Client: Which surface of the target does this nanobody cover?

Consultant: A mostly helical stretch near the C-terminus of SarZ, a bacterial HTH-type transcriptional regulator, where hydrophobic side chains lie among charged ones, many of them acidic.

Client: The target sequence is: MDQDYKTYMKLENQLCFKLYAASRMVTSTYTQFLKPLGLTYTQYIVFLVLWEKDGITVGQLCEKLYLDNGTITPIIKKMQSQGYLERVRSSNDDRIVIIYLTDEGKKLQEKVKDIPKLMNGCLELSDEKKVQLYDLLQDFLNSNDSKKNRRQL

The starting nanobody is: QVQLVESGGGVVQPGRSLRLSCAASGFTASILWMGWYRQAPGKQRELVARIRTSSGRTNYADSVKGRFTISRDNSKNTMYLQMNSLKPEDTAVYYCAAQLLLFWSVELDHWGQGTQVTVSS

Predicted starting complex, target first:
Amino acid sequence: MDQDYKTYMKLENQLCFKLYAASRMVTSTYTQFLKPLGLTYTQYIVFLVLWEKDGITVGQLCEKLYLDNGTITPIIKKMQSQGYLERVRSSNDDRIVIIYLTDEGKKLQEKVKDIPKLMNGCLELSDEKKVQLYDLLQDFLNSNDSKKNRRQL
Amino acid sequence: QVQLVESGGGVVQPGRSLRLSCAASGFTASILWMGWYRQAPGKQRELVARIRTSSGRTNYADSVKGRFTISRDNSKNTMYLQMNSLKPEDTAVYYCAAQLLLFWSVELDHWGQGTQVTVSS
């Protein structure tokens, strides 16, 4: 009992820490490419959603990013102040905010178009292991989405 | 790049079976999933079945559940679609498809040339 908990409480035995460290390595690598453009990683992933389709609600954005409203709202306000997007309240429901890219927000995609290729040069894993990791992470996210789990309960 | 080659299409009577094959070659280690789509004349291309390469997990269109089975032979990089209890509504061109991981992103789908399946009396 006492010996068992001391073993699995060692940092090197923590699976959760490996996920945390990997996430930090990835976001730190993105930051090297985004910082010269005045962008953060969290702004970049907001852009990735909006470049695919803007005119979505803040709630839809939160769902796609696995983030809550309290985290997203300050990011969106900053992006609006930078001239990249506009927030529009829905017609009859003040709680629903719709996000649109400005022309400057749309044009920014071209400036960062090479980031996916640059990431490949900085992070190393075999293609086979990337495929395995992608599937495992997708399963993990699907099983542990708090919004989906709350609705099901 | 990945190349996808389909085979096994043909003309069959209602209620019979066909087995489609799709051989993948090239950079197959980056394939996330392989699948079958079909397109009947005048209709949009629709998903029939999909299999993930790492887990073997499958998904089926409701219209084919219980009749069609997708499988994969990892040693040969070949995917199969066993089509049982065929109906005239299954008549279409069947396309093999794969989605790849490019860099650290998902790429656009790769497609085969298609193989005709015709179910008629």

Consultant: Numbering is sequential along each chain, with no antibody scheme. Nothing here comes from an assay; structures and effects on binding alike are model predictions. Each mutant is compared with the best design so far, the parent sequence. Mutations are always in the binder.

Client: Comment on whether S54R in CDR2 favours or disfavours binding.

Consultant: S54 rests against target Q132 and D135, hydrogen-bonding to the latter. The mutation is predicted to disfavour binding. No reliable pose emerges, but arginine may be too bulky here despite the nearby acid.

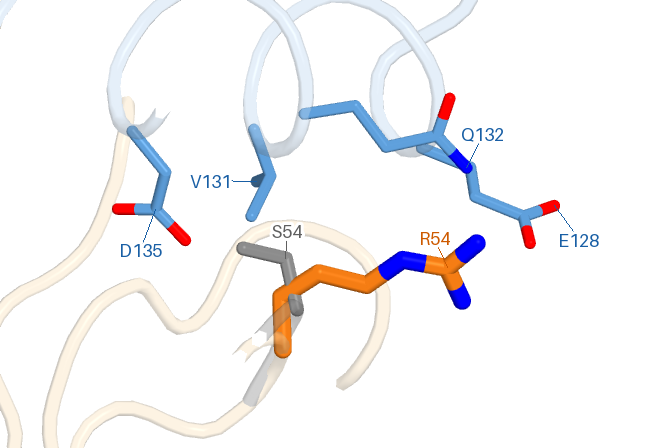
S54R, with the old side chain in gray, the new in orange, and target E128, V131, Q132 and D135 in blue. Each close-up shows one of several predicted models, with close polar atoms joined by dashes; only those that persist from model to model count as bonds in the text.

Client: Do S30G, W104V and V106I together favour binding or disfavour it?

Consultant: S30 in CDR1 meets target D127. In CDR3, V106 meets target Y134, while W104 nestles among target M119, N120, L123, L125 and K130, hydrogen-bonding to the L123 backbone. They strongly disfavour predicted binding, leaving no trustworthy pose. Losing the large indole is my main suspect, though that mutation is not isolated.

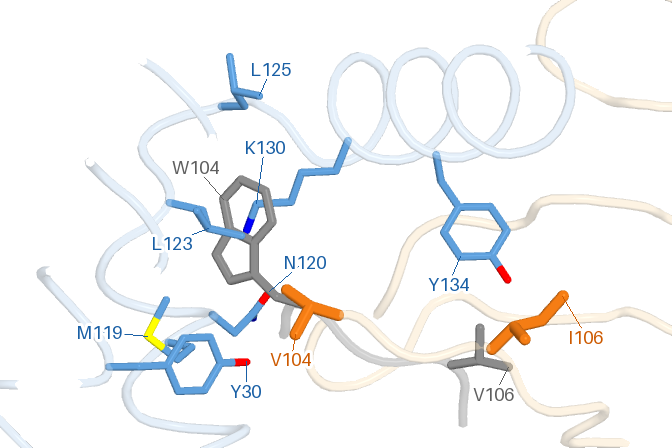
W104V and V106I with target M119, N120, L123, L125, K130 and Y134.

Client: Where does the F103V, S105N mutant stand relative to the parent sequence?

Consultant: In CDR3, F103 lies against target P116, K117 and N120, with a backbone hydrogen bond to K130; binder S105 grazes target P116. The mutant is predicted to fall far behind. Its placement is uncertain, and the two effects cannot be separated.

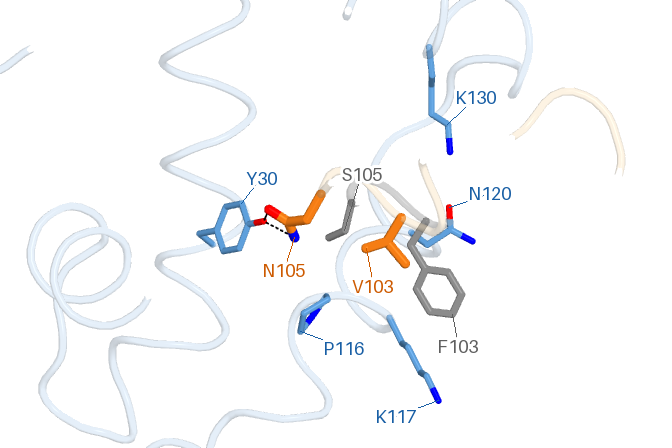
F103V and S105N with target Y30, P116, K117, N120 and K130.

Client: Comment on S54D with F103L.

Consultant: These replace the serine beside target Q132 and D135 and the ring on target P116, K117 and N120. The pair strongly disfavours modelled binding, with no dependable pose. Aspartate might be repelled by target D135, but the leucine could also contribute.

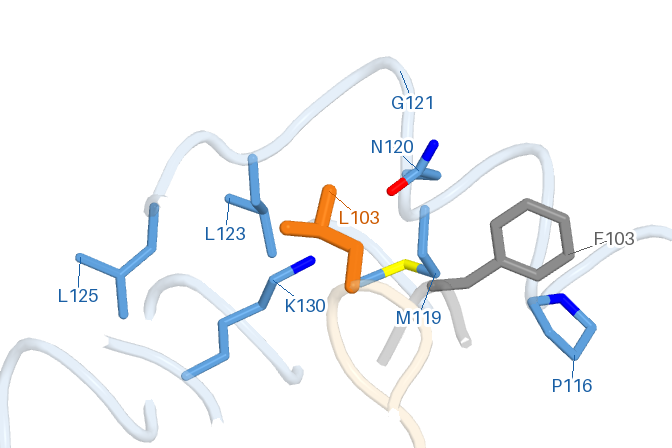
F103L with target P116, M119, N120, G121, L123, L125 and K130.

Client: Does I31T with F103A favour binding or disfavour it?

Consultant: I31 in CDR1 only brushes target V131, while F103 covers the patch around target P116. The prediction is strongly unfavourable. Without a credible pose, contacts cannot say which mutation is responsible.

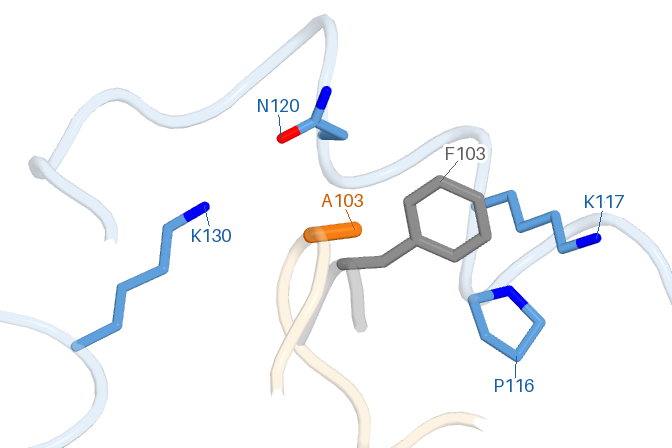
F103A with target P116, K117, N120 and K130.

Client: Where does F103G alone stand?

Consultant: It removes that same ring from target P116, K117 and N120. It comes out ahead in predicted binding and becomes the parent sequence. G103 keeps the backbone hydrogen bond to target K130, although binder W104 stops packing against target N120. Glycine may allow a loop shape that is awkward for residues with side chains, which would fit the valine, leucine and alanine mutants, though each carries a second mutation.

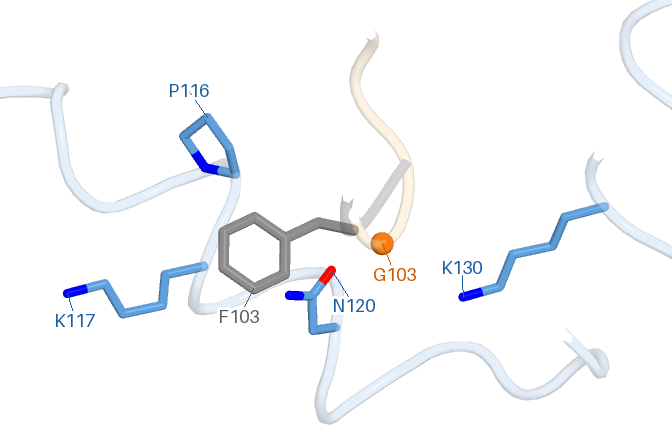
F103G with target P116, K117, N120 and K130.

Client: Comment on whether S54A favours or disfavours binding.

Consultant: In this parent sequence, S54 touches target Q132 and D135 without its earlier hydrogen bond. The mutation favours predicted binding and is kept. Alanine holds both contacts, perhaps fitting the tight space without the cost of burying an unpaired hydroxyl.

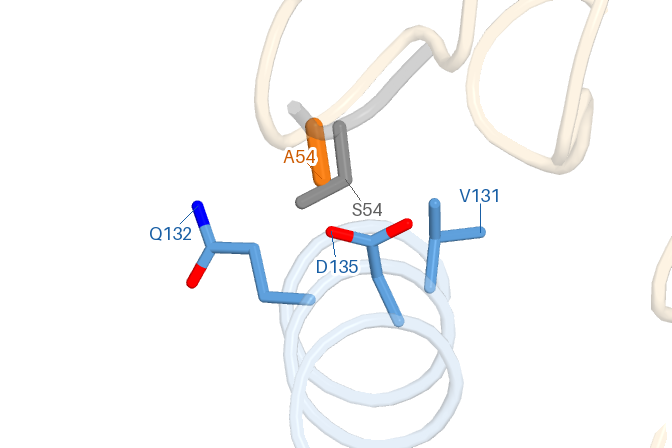
S54A with target V131, Q132 and D135.

Client: Do T28V and D109I favour binding or disfavour it?

Consultant: Neither T28 in CDR1 nor D109 in CDR3 has a lasting contact with the target. Together they favour computed binding, and both carry forward. The new side chains make no lasting contact either, so the interface does not explain the gain.

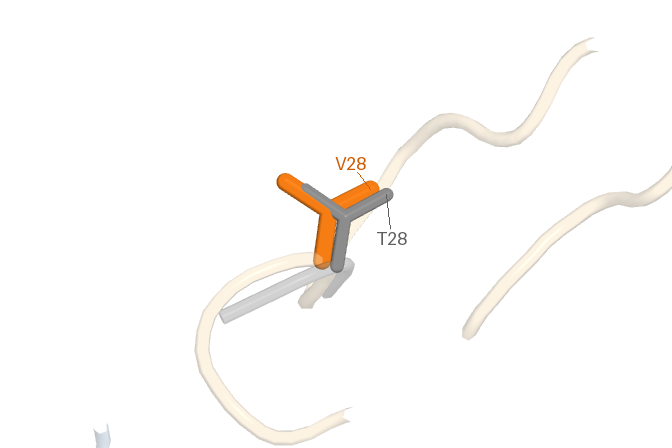
T28V, with no target residue near enough to draw.

Client: Where does R57K stand against the parent sequence?

Consultant: R57 in CDR2 forms a salt bridge with target D139. The mutant is predicted to be about level, so arginine stays. Lysine makes the same bridge, suggesting that either positive group serves.

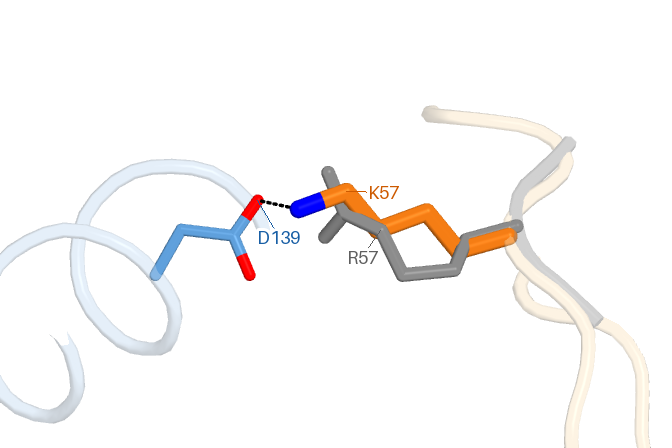
R57K with target D139.

Client: Comment on A29S with S105P.

Consultant: A29 in CDR1 skims target D127, E128 and V131, and S105 skims target P116. The pair strongly disfavours predicted binding. S29 keeps the light contacts, P105 settles against target P116, and binder R52 gains packing against target D135. Those contacts do not explain the loss; proline might constrain CDR3 unhelpfully, but it is not tested alone.

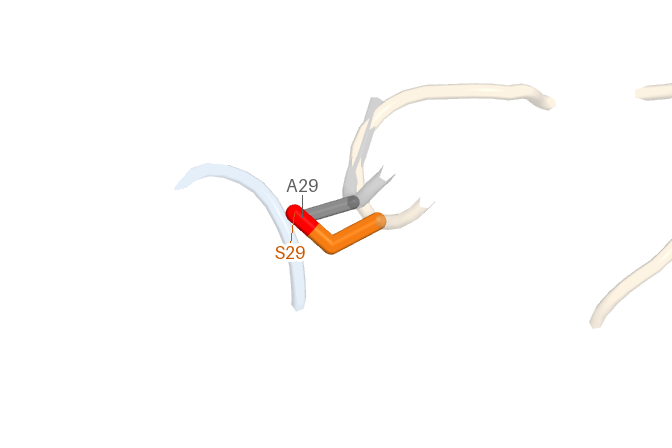
A29S, with no target residue near enough to draw.

Client: Does L102N favour binding or disfavour it?

Consultant: L102 in CDR3 has no consistent partner on the target. Neither, it seems from the prediction, and leucine stays. N102 brushes target N120 and binder R52 gains a hydrogen bond to target Q138, while binder L101 loses its packing against target V131 and Y134. The changes may offset each other.

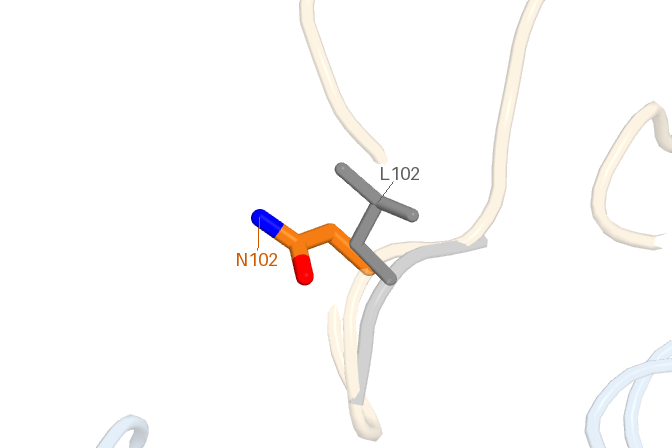
L102N, with no target residue near enough to draw.

Client: Where does the L32Y, A54V mutant stand?

Consultant: L32 in CDR1 sits on target V131 and Y134, and A54 on target Q132 and D135. It falls behind the parent sequence in modelled binding. Y32 shifts to target Y134 and D135, V54 adds target V131, and binder R57 packs against target D139. However, hydrogen bonds disappear between binder S30 and target D127, and between binder W104 and target N120 and L123. Added bulk at either position may nudge the nanobody out of place.

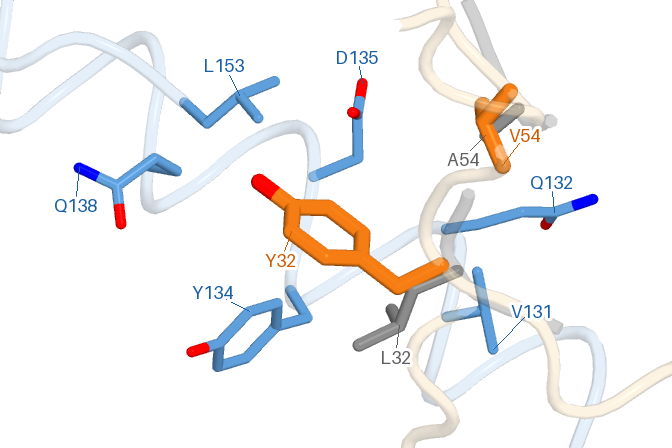
L32Y and A54V with target V131, Q132, Y134, D135, Q138 and L153.

Client: Comment on S30G by itself.

Consultant: S30 now hydrogen-bonds to target D127. The mutation neither favours nor disfavours predicted binding and is not kept. G30 grazes target V131, binder F27 comes against target D127, and binder W104 loses its bond to the target L123 backbone. The serine appears dispensable, at least in this parent sequence.

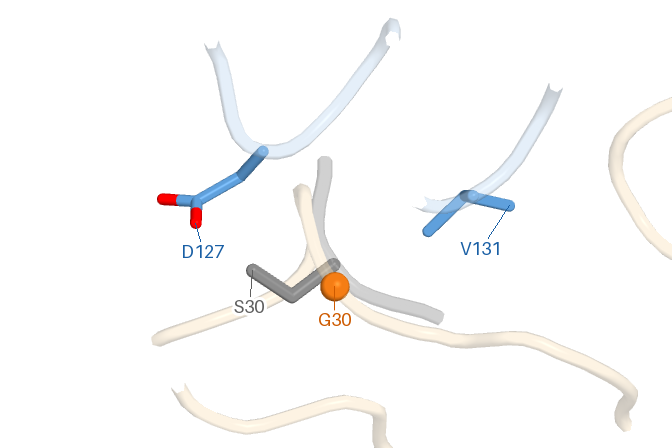
S30G with target D127 and V131.

Client: Do A29K, R57T and S105V favour binding or disfavour it?

Consultant: A29 lightly touches target D127, E128 and V131, R57 pairs with target D139, and S105 grazes target P116. The trio favours predicted binding and gives the new parent sequence. K29 packs against target E128, T57 gives up the salt bridge, and V105 still only grazes target P116. Binder W104 gains a hydrogen bond to the target M119 backbone. Lysine plausibly suits its acidic surroundings, but no single mutation can take the credit.

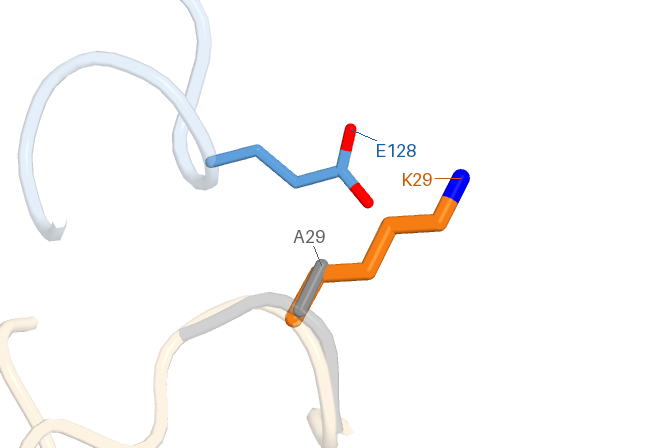
A29K with target E128.

Client: Where does the K29S, S30K, V105P mutant stand?

Consultant: K29 leans on target E128, S30 now just brushes target D127 and V131, and V105 brushes target P116. It is computed to be far behind, with no reliable pose. Both mutants with proline at binder position 105 fare badly, which suggests a backbone problem, but both also have serine at 29.

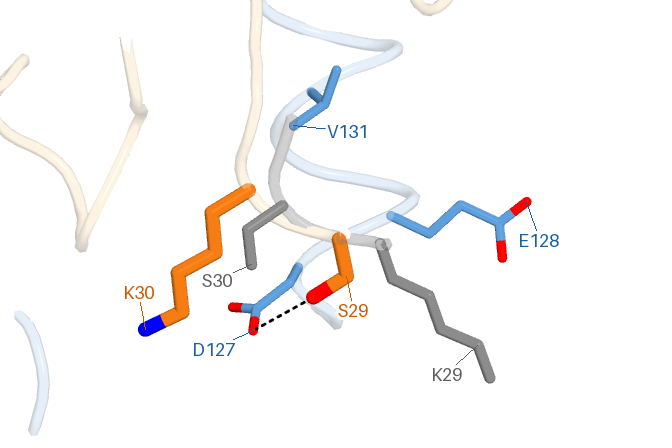
K29S and S30K with target D127, E128 and V131.

Client: Comment on R52S with V106A.

Consultant: R52 in CDR2 forms salt bridges with target D135 and D139 and hydrogen-bonds to the D135 backbone; binder V106 rests on target Y134. The pair disfavours predicted binding. S52 scarcely reaches target D135, and A106 has no lasting contact. The cost could come from lost charge pairing, lost hydrophobic packing or both.

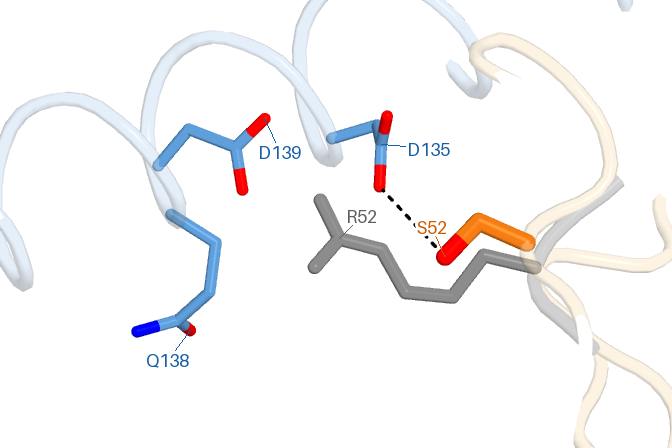
R52S with target D135, Q138 and D139.

Client: Does R50E with A54R favour binding or disfavour it?

Consultant: R50 in CDR2 has no regular target contact, while A54 fits against target Q132 and D135. The pair disfavours modelled binding. R54 keeps those contacts, reaches target L136 and forms salt bridges with D135 and D139. Yet binder R52 and W104 lose their hydrogen bonds to the target backbone at D135 and M119, respectively. As with S54R, crowding may outweigh charge attraction, though the reversed charge at 50 could also matter.

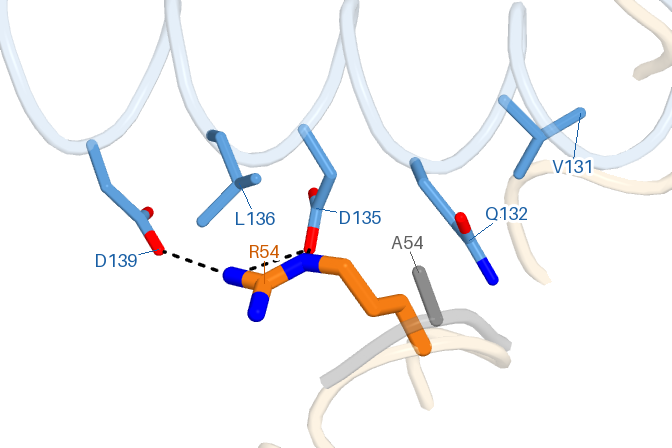
A54R with target V131, Q132, D135, L136 and D139.

Client: Which design is best overall?

Consultant: The one carrying T28V, A29K, S54A, R57T, F103G, S105V and D109I. It is predicted to bind far better than the start, with a confidently modelled interface.

Its sequence is: QVQLVESGGGVVQPGRSLRLSCAASGFVKSILWMGWYRQAPGKQRELVARIRTASGTTNYADSVKGRFTISRDNSKNTMYLQMNSLKPEDTAVYYCAAQLLLGWVVELIHWGQGTQVTVSS

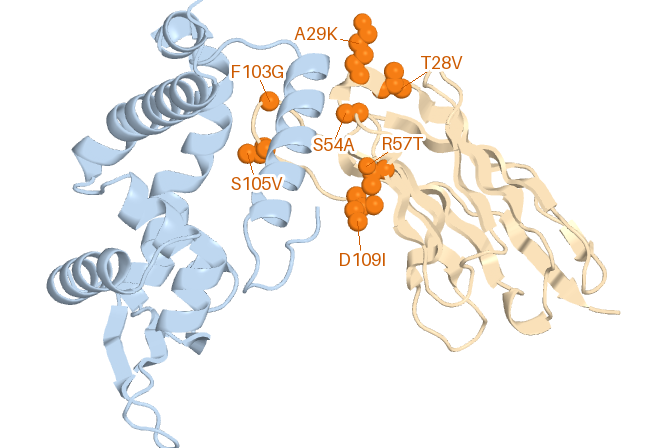
The whole final complex, with the target in pale blue, the binder in pale orange, and side chains that differ from the start as orange spheres.

Client: What does this target want from a binder?

Consultant: The predictions favour a hydrophobic centre with positive charges beside it. Binder W104 supplies a large aromatic ring against target M119, L123, L125 and K130. Aliphatic binder residues L32, L101 and V106 cover target Y134, with the leucines also on V131. Binder R52 pairs with target D135 and D139, binder S55 hydrogen-bonds to that same D135, and binder K29 lies against target E128.

They also favour small residues at two binder positions: alanine at 54, against target Q132 and D135, and glycine at 103, whose backbone bonds to target K130. They argue against bulk at 54, even when it brings salt bridges. With less certainty, because the mutations come in combinations, they argue against shrinking R52, W104 or V106, enlarging L32, and placing serine at 29 or proline at 105.